Student: What is the target, and where does the binder sit on it?

Tutor: It is a nucleoside diphosphate kinase regulator from Inquilinus, possibly just one domain. The site combines a largely nonpolar stretch of helix and loop with a neighbouring patch rich in acidic residues.

Student: The binder is a 72-residue minibinder, and these are the sequences.

Target: MSRSSLPKRPEIHVTAGDFDRLAALADAAADAFPAIADFLADELERAQIIDAAAAKGVVQMHSTVSYRDAETGDEHTVTLVYPEEADIEAGRLSVLTPVGVALIGLRRGQTITWVTPSGKPRNLTVTKIERAQAAA

Starting binder: DEKKKLAKELDELYFYLLELGEQGDVKGFEKALKKFKEVAKKIPLPEEKRKILNDAVEYLEYIFNKLKKQNQ

A model of the two together, with the target as the first chain:
């Protein structure tokens, strides 16, 4: 047994309500989008359930998140939402996207590296998090 | 299994469409979106899972319309 079995990705921190809803989303998406659903389900397996006070500084559902793409230097700001709430014009990004799954649970300053199915590496750094808002 | 094959294709097309959108490739996006919709019609899904797929189609169509306006 290897004691150096490193965590592959950091644990995410979610409220109980969002955990339940995200789990239901992963189940519902698995038949049409197995890779994204598996990604979300894997993140939820490592989730730590927290209350709202402990969610301070962590990307949650309905958080408005600024992040920087290391490859382009571009900064983007999105609000993480459930798929039925998505609206690109308003900056609302579905969590059922590779970027959405990657961002949830990260802290300010944290960088995530992930590889698209096409083999393209993405390195995104969270630069700002605004508190979650009530679901629309 | 036919459902699993269609689901894999939808998944791959979804990632590909999102990439094409980031690249601003309007013609490639249009072609892939047509294929995505075609596969989406074939896959047998219960109503609640069909909603997930329908939301994805609406999102992709919104991206396409935005791309067309930017490239006119």
């Amino acid at each position: 047994m290897s004691r150096s079995s490193l965590p592959k990705r950091p644990e995410i921190h979610v409220t109980a309500g969002d955990f339940d809803r995200l789990a239901a989303l992963a189940d519902a998406a698995a038949d049409a989008f197995p890779a994204i659903a598996d990604f979300l389900a894997d993140e939820l397996e490592r989730a730590q359930i927290i209350d709202a006070a402990a969610a301070k500084g962590v990307v949650q559902m309905h958080s408005t998140v600024s992040y920087r793409d290391a490859e382009t230097g571009d900064e983007h700001t999105v609000t993480l939402v459930y798929p039925e709430e998505a609206d690109i014009e308003a900056g609302r990004l579905s969590v059922l996207t590779p970027v959405g799954v990657a961002l949830i649970g990260l802290r300010r300053g944290q960088t995530i590296t992930w590889v698209t199915p096409s083999g393209k590496p993405r390195n995104l750094t969270v630069t700002k998090i605004e508190r979650a808002q009530a679901a629309a | 299994d036919e459902k699993k094959k269609l689901a894999k294709e939808l998944d791959e097309l979804y990632f590909y469409l999102l990439e094409l959108g980031e690249q601003g490739d309007v013609k490639g996006f249009e072609k892939a979106l047509k294929k995505f919709k075609e596969v989406a019609k074939k896959i047998p899904l219960p109503e609640e899972k069909r909603k997930i797929l329908n939301d994805a189609v609406e999102y992709l169509e919104y991206i396409f319309n935005k791309l067309k306006k930017q490239n006119q």

How should I read the outcomes?

Tutor: Every structure and verdict comes from computer prediction, with nothing measured in a lab. Each design is built on the running best and compared with it, and all mutations are in the binder.

Student: What does K66Y do?

Tutor: It gives a predicted loss. K66, in the binder's third helix, only grazes target E89. With tyrosine, the binder cannot be placed reliably, so the contacts offer no explanation.

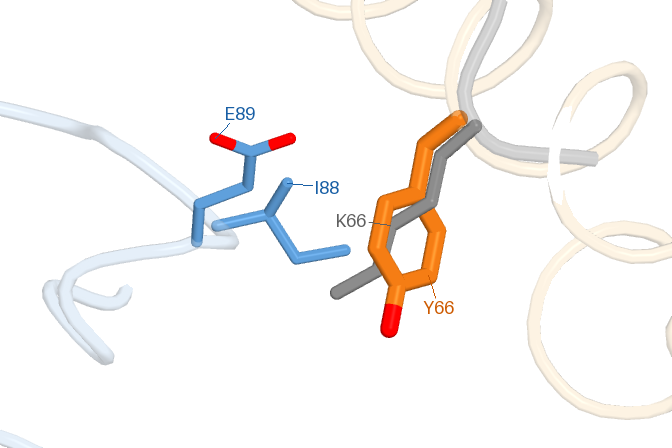
K66Y near target I88 and E89, with the old side chain gray, the new one orange and target residues blue. Only one of the repeated predictions is pictured each time, with dashes for its possible hydrogen bonds; a bond that most other predictions lack is treated as absent in the text.

Student: What about Y14I/D55N?

Tutor: The pair is expected to hurt. Y14, in the first helix, lies against target F33 and I36 and hydrogen-bonds to the L96 backbone, while binder D55 sits near the like-charged target E84. Isoleucine cannot make that bond, which may outweigh any relief of repulsion, but the new pose is uncertain.

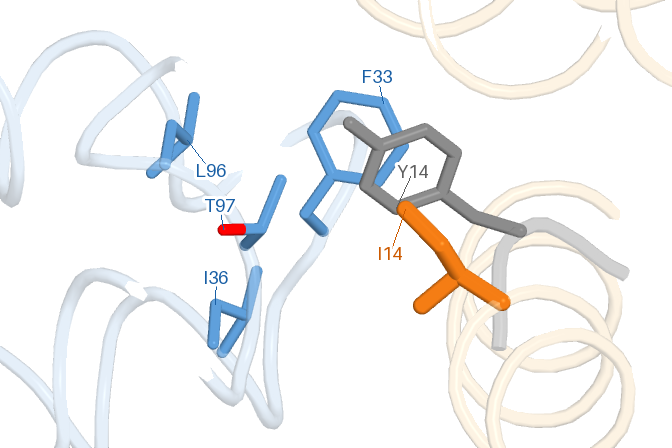
Y14I with target F33, I36, L96 and T97.

Student: And D11V/A56F?

Tutor: That is predicted to be deleterious. Binder D11 hydrogen-bonds to the backbone of target A35, and binder A56 rests on target F33. Valine lacks a polar group and phenylalanine may crowd F33, though no dependable pose emerges to confirm either idea.

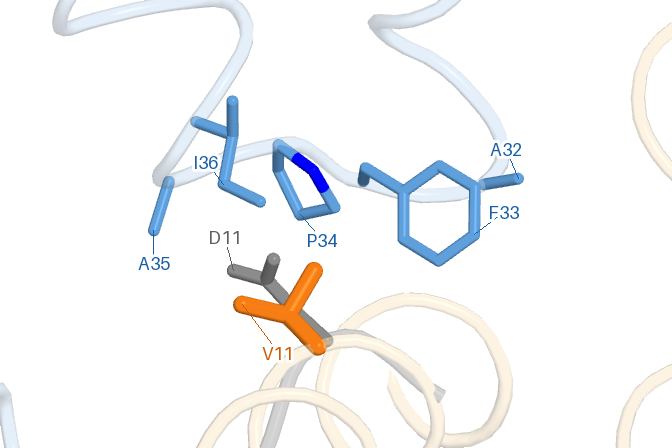
D11V laid onto the earlier design's pose, beside target A32 through I36.

Student: How does I43R/E48D fare?

Tutor: It is another predicted loss, with an uncertain binding mode. The binder's loop residue I43 just brushes target D31, and its E48 has no consistent partner, so the contacts do not explain this. The starting design remains the running best.

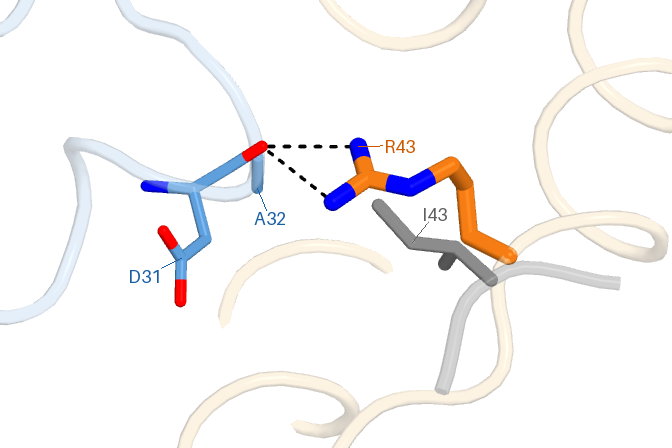
I43R near target D31 and A32.

Student: What happens with Y62K?

Tutor: It brings a large predicted gain and becomes the running best. Y62, in the third helix, leans on target I88 and hydrogen-bonds to the E89 backbone. Lysine instead forms a salt bridge with target D87. Binder K69 also pairs with E89, and binder D55 meets target P83. A positive side chain seems to suit this acidic patch.

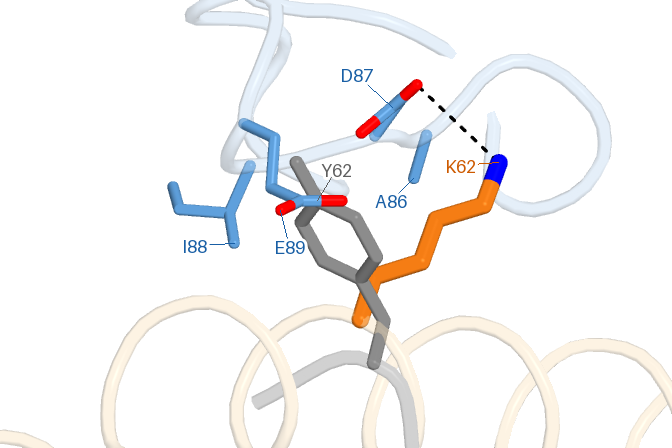
Y62K with target A86, D87, I88 and E89.

Student: With K62 in place, what does K66Q do?

Tutor: It is predicted to be neutral and is not kept. The lysine lightly touches target I88 and E89, while glutamine settles against I88. The charge here appears dispensable.

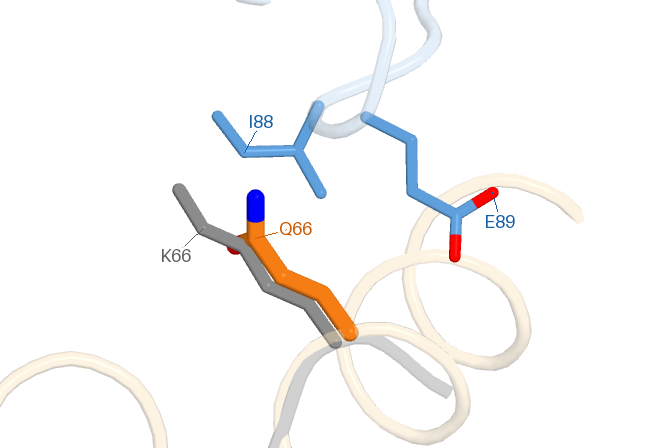
K66Q beside target I88 and E89.

Student: And K62H?

Tutor: Histidine is predicted to be tolerated, and lysine stays. The salt bridge with target D87 gives way to hydrogen bonds with D87 and E89. That suggests a polar partner for these residues is enough, even without a full charge.

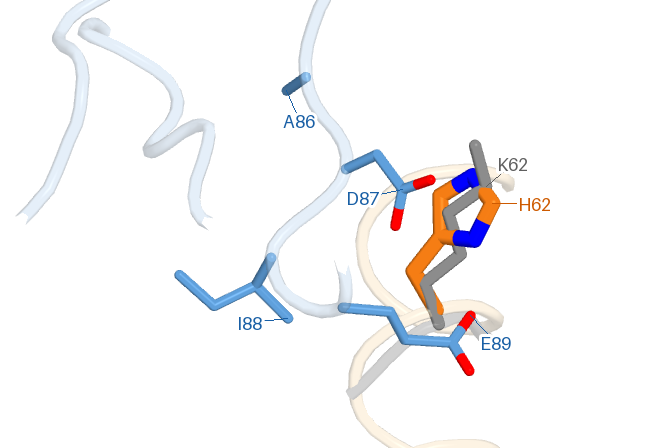
K62H with target A86 through E89.

Student: What about D11E/F15I?

Tutor: This pair is predicted to be highly advantageous, and it joins K62 in the running best. The longer E11 hydrogen-bonds to the backbone of target I36 as well as A35. These residues lie at the start of a helix, where exposed backbone NH groups generally welcome a carboxylate. I15 keeps phenylalanine's contacts with target P98 and P117 but leaves A35 and I36, perhaps making room. Binder L10 and Y14 also gain nonpolar contacts. Neither mutation can claim the credit alone.

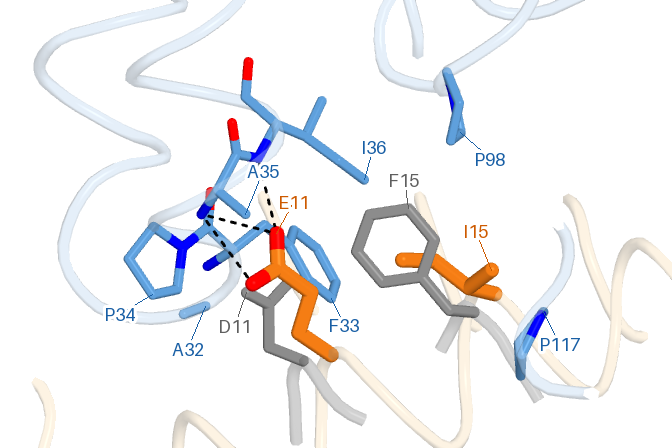
D11E/F15I with target A32 through I36, P98 and P117.

Student: How does E19W/K62P compare?

Tutor: It is predicted to be damaging. Tryptophan in the first helix extends E19's contact with target T116 to P117 and S118. Proline, however, gives up the salt bridge to target D87, and binder K69 loses its bridge to E89, although binder K51 gains one with target E84. Proline also tends to disrupt helices, making it the likelier culprit.

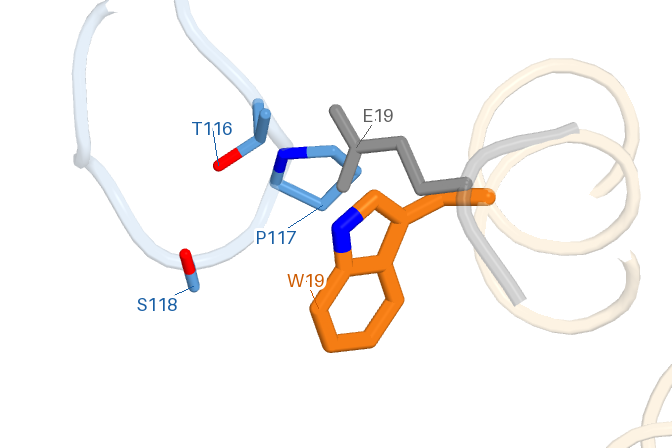
E19W against target T116, P117 and S118.

Student: And I15Y/K62L?

Tutor: These are expected to hurt. Tyrosine keeps target P98 and P117 and reaches I36, much as the original phenylalanine does. Leucine only skims target A86, D87 and I88, with no salt bridge. Either renewed bulk at 15 or lost polarity at 62 could be responsible.

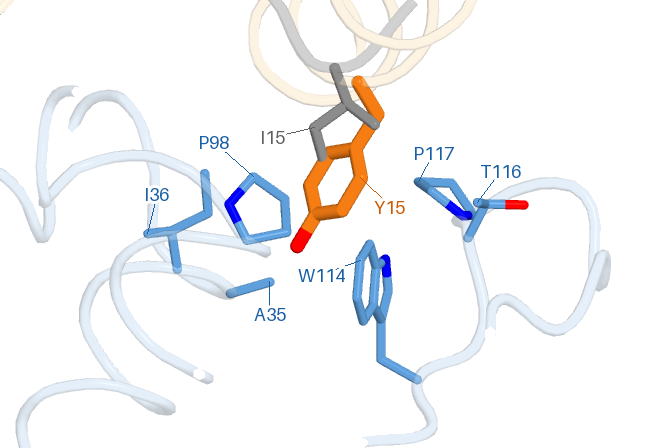
I15Y among target A35, I36, P98, W114, T116 and P117.

Student: What does Y14A do?

Tutor: It causes a large predicted loss. In the running best, the ring nestles among target F33, I36 and T97, with the hydroxyl bonded to the L96 backbone. Alanine retains only a faint touch on F33, and binder L10 leaves target A32. This single mutation points to Y14 as an anchor, offering both nonpolar surface and a hydrogen bond.

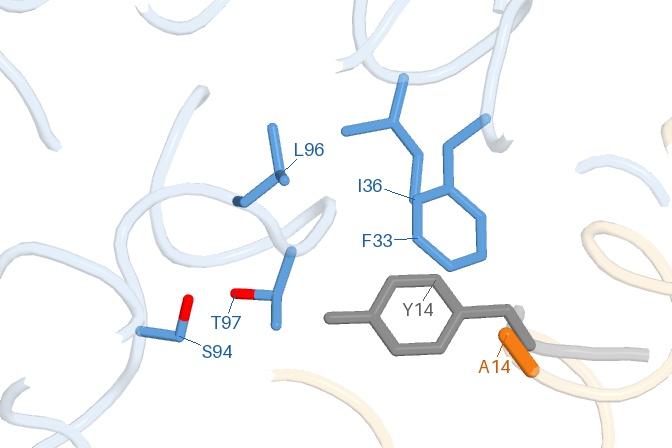
Y14A with target F33, I36, S94, L96 and T97.

Student: What about E11K?

Tutor: It is predicted to be strongly deleterious, and the complex no longer takes a trustworthy shape. Glutamate accepts hydrogen bonds from the backbone of target A35 and I36. Lysine cannot, and its positive charge is probably unwelcome at the start of that helix.

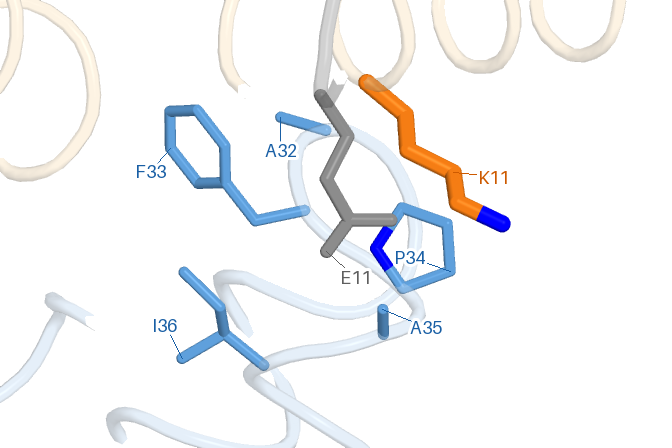
E11K beside target A32 through I36.

Student: How does E19L/Y59F turn out?

Tutor: The pair is predicted to be neutral, so the running best stands. Leucine leaves target T116 and just reaches R122. In the third helix, F59 keeps tyrosine's contacts with target A86 and S94 and adds I88. Neither the acid at 19 nor the hydroxyl at 59 looks essential.

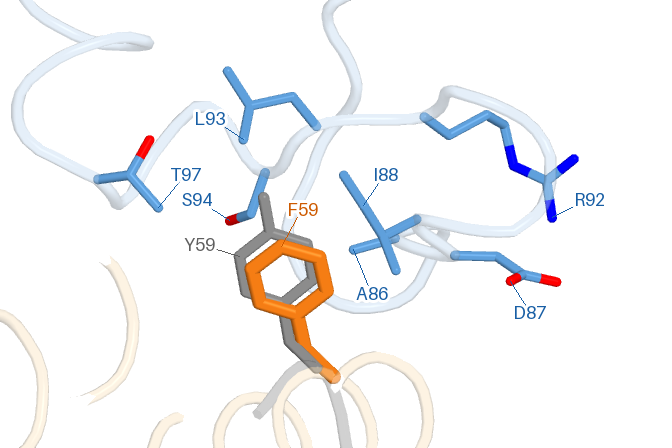
Y59F with target A86, D87, I88, R92, L93, S94 and T97.

Student: And I52V/A56R?

Tutor: They are expected to hurt considerably. Valine keeps isoleucine's contacts with target A28, A29 and F33. Arginine still meets F33 and adds a hydrogen bond to the target's L96 backbone, but binder Y14 loses F33 and I36, and binder L10 loses A32. The long side chain may be pushing the anchor aside.

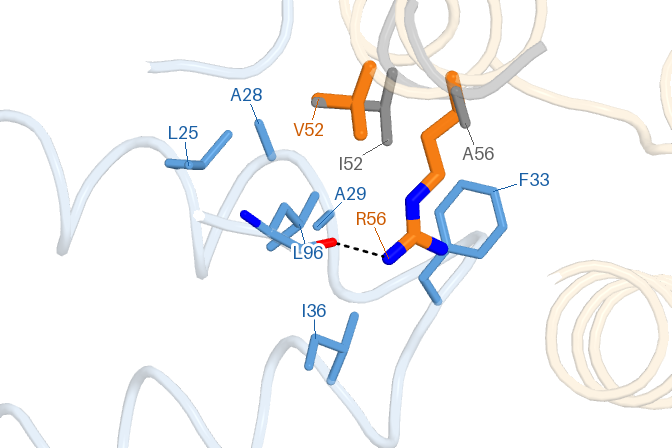
I52V/A56R with target L25, A28, A29, F33, I36 and L96.

Student: What if the pair is I52V/Y59F?

Tutor: That is predicted to be tolerated, though it is not adopted. Both residues keep their partners, while binder L10 slips off target F33 and binder L53 off A32. Since valine is acceptable here, A56R becomes the likelier cause of the previous loss.

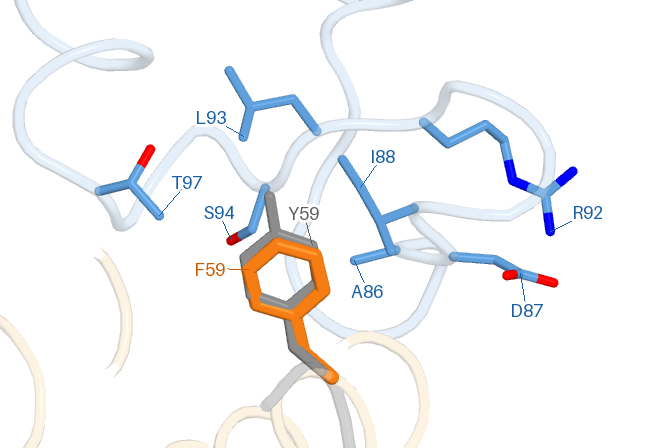
Y59F amid target A86 through I88, R92 through S94, and T97.

Student: What does E11Q/L45R do?

Tutor: It gives a large predicted loss. Glutamine keeps the hydrogen bonds to target A35 and I36 but lacks the charge. In the binder's loop, arginine abandons leucine's contact with target D31. Binder K3 also loses contact there, and binder E22 loses its salt bridge to target R122. The charge at 11 may matter, but L45R could equally be to blame.

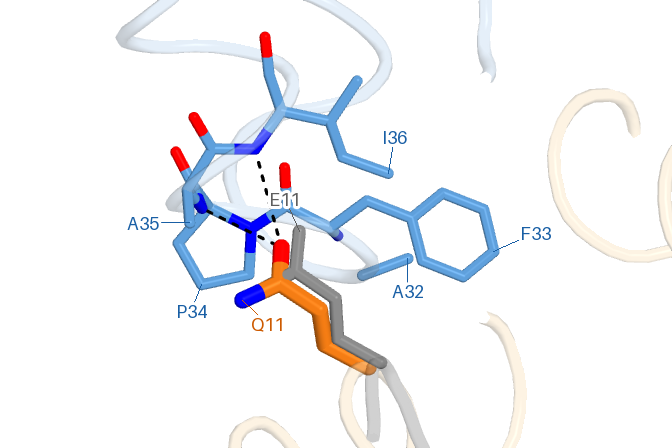
E11Q with target A32 through I36.

Student: And L18S/L45M?

Tutor: These are predicted to be severely damaging. L18, in the first helix, covers target T97, whereas serine makes no lasting contact. Methionine at 45 shifts from target D31 to A32. Binder L53 also loses target F33, and binder Y59 loses S94. The leucines may help seat the helices, but their effects cannot be separated.

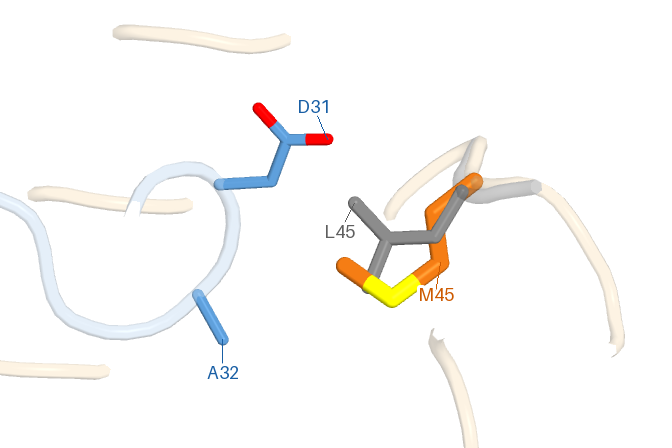
L45M beside target D31 and A32.

Student: What about A56D/I63L?

Tutor: The result is a large predicted loss. Leucine touches target I88 as isoleucine does. Aspartate stays against target F33, but binder I52 loses A29 and F33, and binder L53 loses A32. A charge in this nonpolar cluster is the more plausible cause, although it is not isolated.

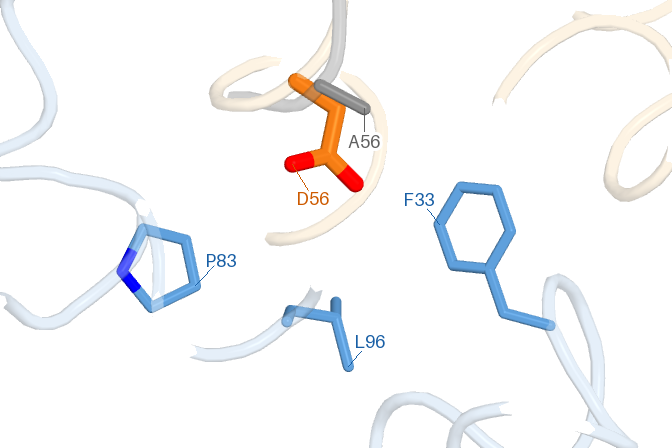
A56D with target F33, P83 and L96.

Student: Which design is best overall?

Tutor: The one carrying D11E/F15I/Y62K, a large predicted gain over the start with a confidently modelled interface.

Final binder: DEKKKLAKELEELYIYLLELGEQGDVKGFEKALKKFKEVAKKIPLPEEKRKILNDAVEYLEKIFNKLKKQNQ

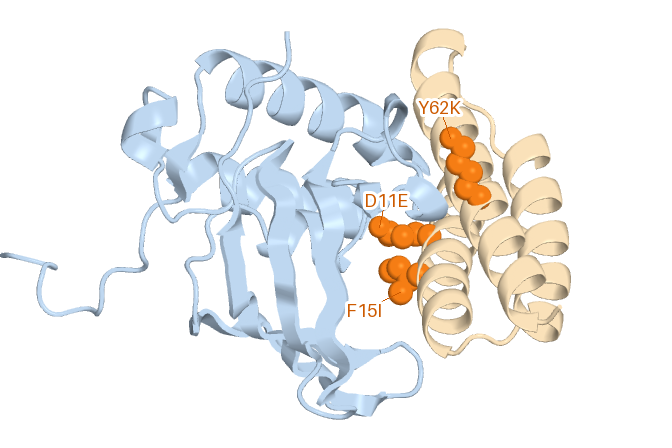
The final complex, with the target pale blue, the binder pale orange and the side chains changed from the start as orange spheres.

Student: So what does this target want from a binder?

Tutor: The predictions favor a nonpolar cradle for target F33, made of binder L10, Y14, F36, I52, L53 and a small A56. Tyrosine at 14 also bonds to the target's L96 backbone. They favor glutamate at 11, facing the backbone of target A35 and I36, alongside isoleucine at 15 against P98 and P117. At 62, they prefer lysine or histidine to engage target D87.

There is some latitude for leucine at 19, valine at 52, phenylalanine at 59 and glutamine at 66. The clearest things to avoid are cutting Y14 down to alanine and reversing the charge at 11. On the weaker evidence of paired mutations, the predictions also discourage bulk or charge at 56, proline or leucine at 62, and replacing the leucines at 18 and 45.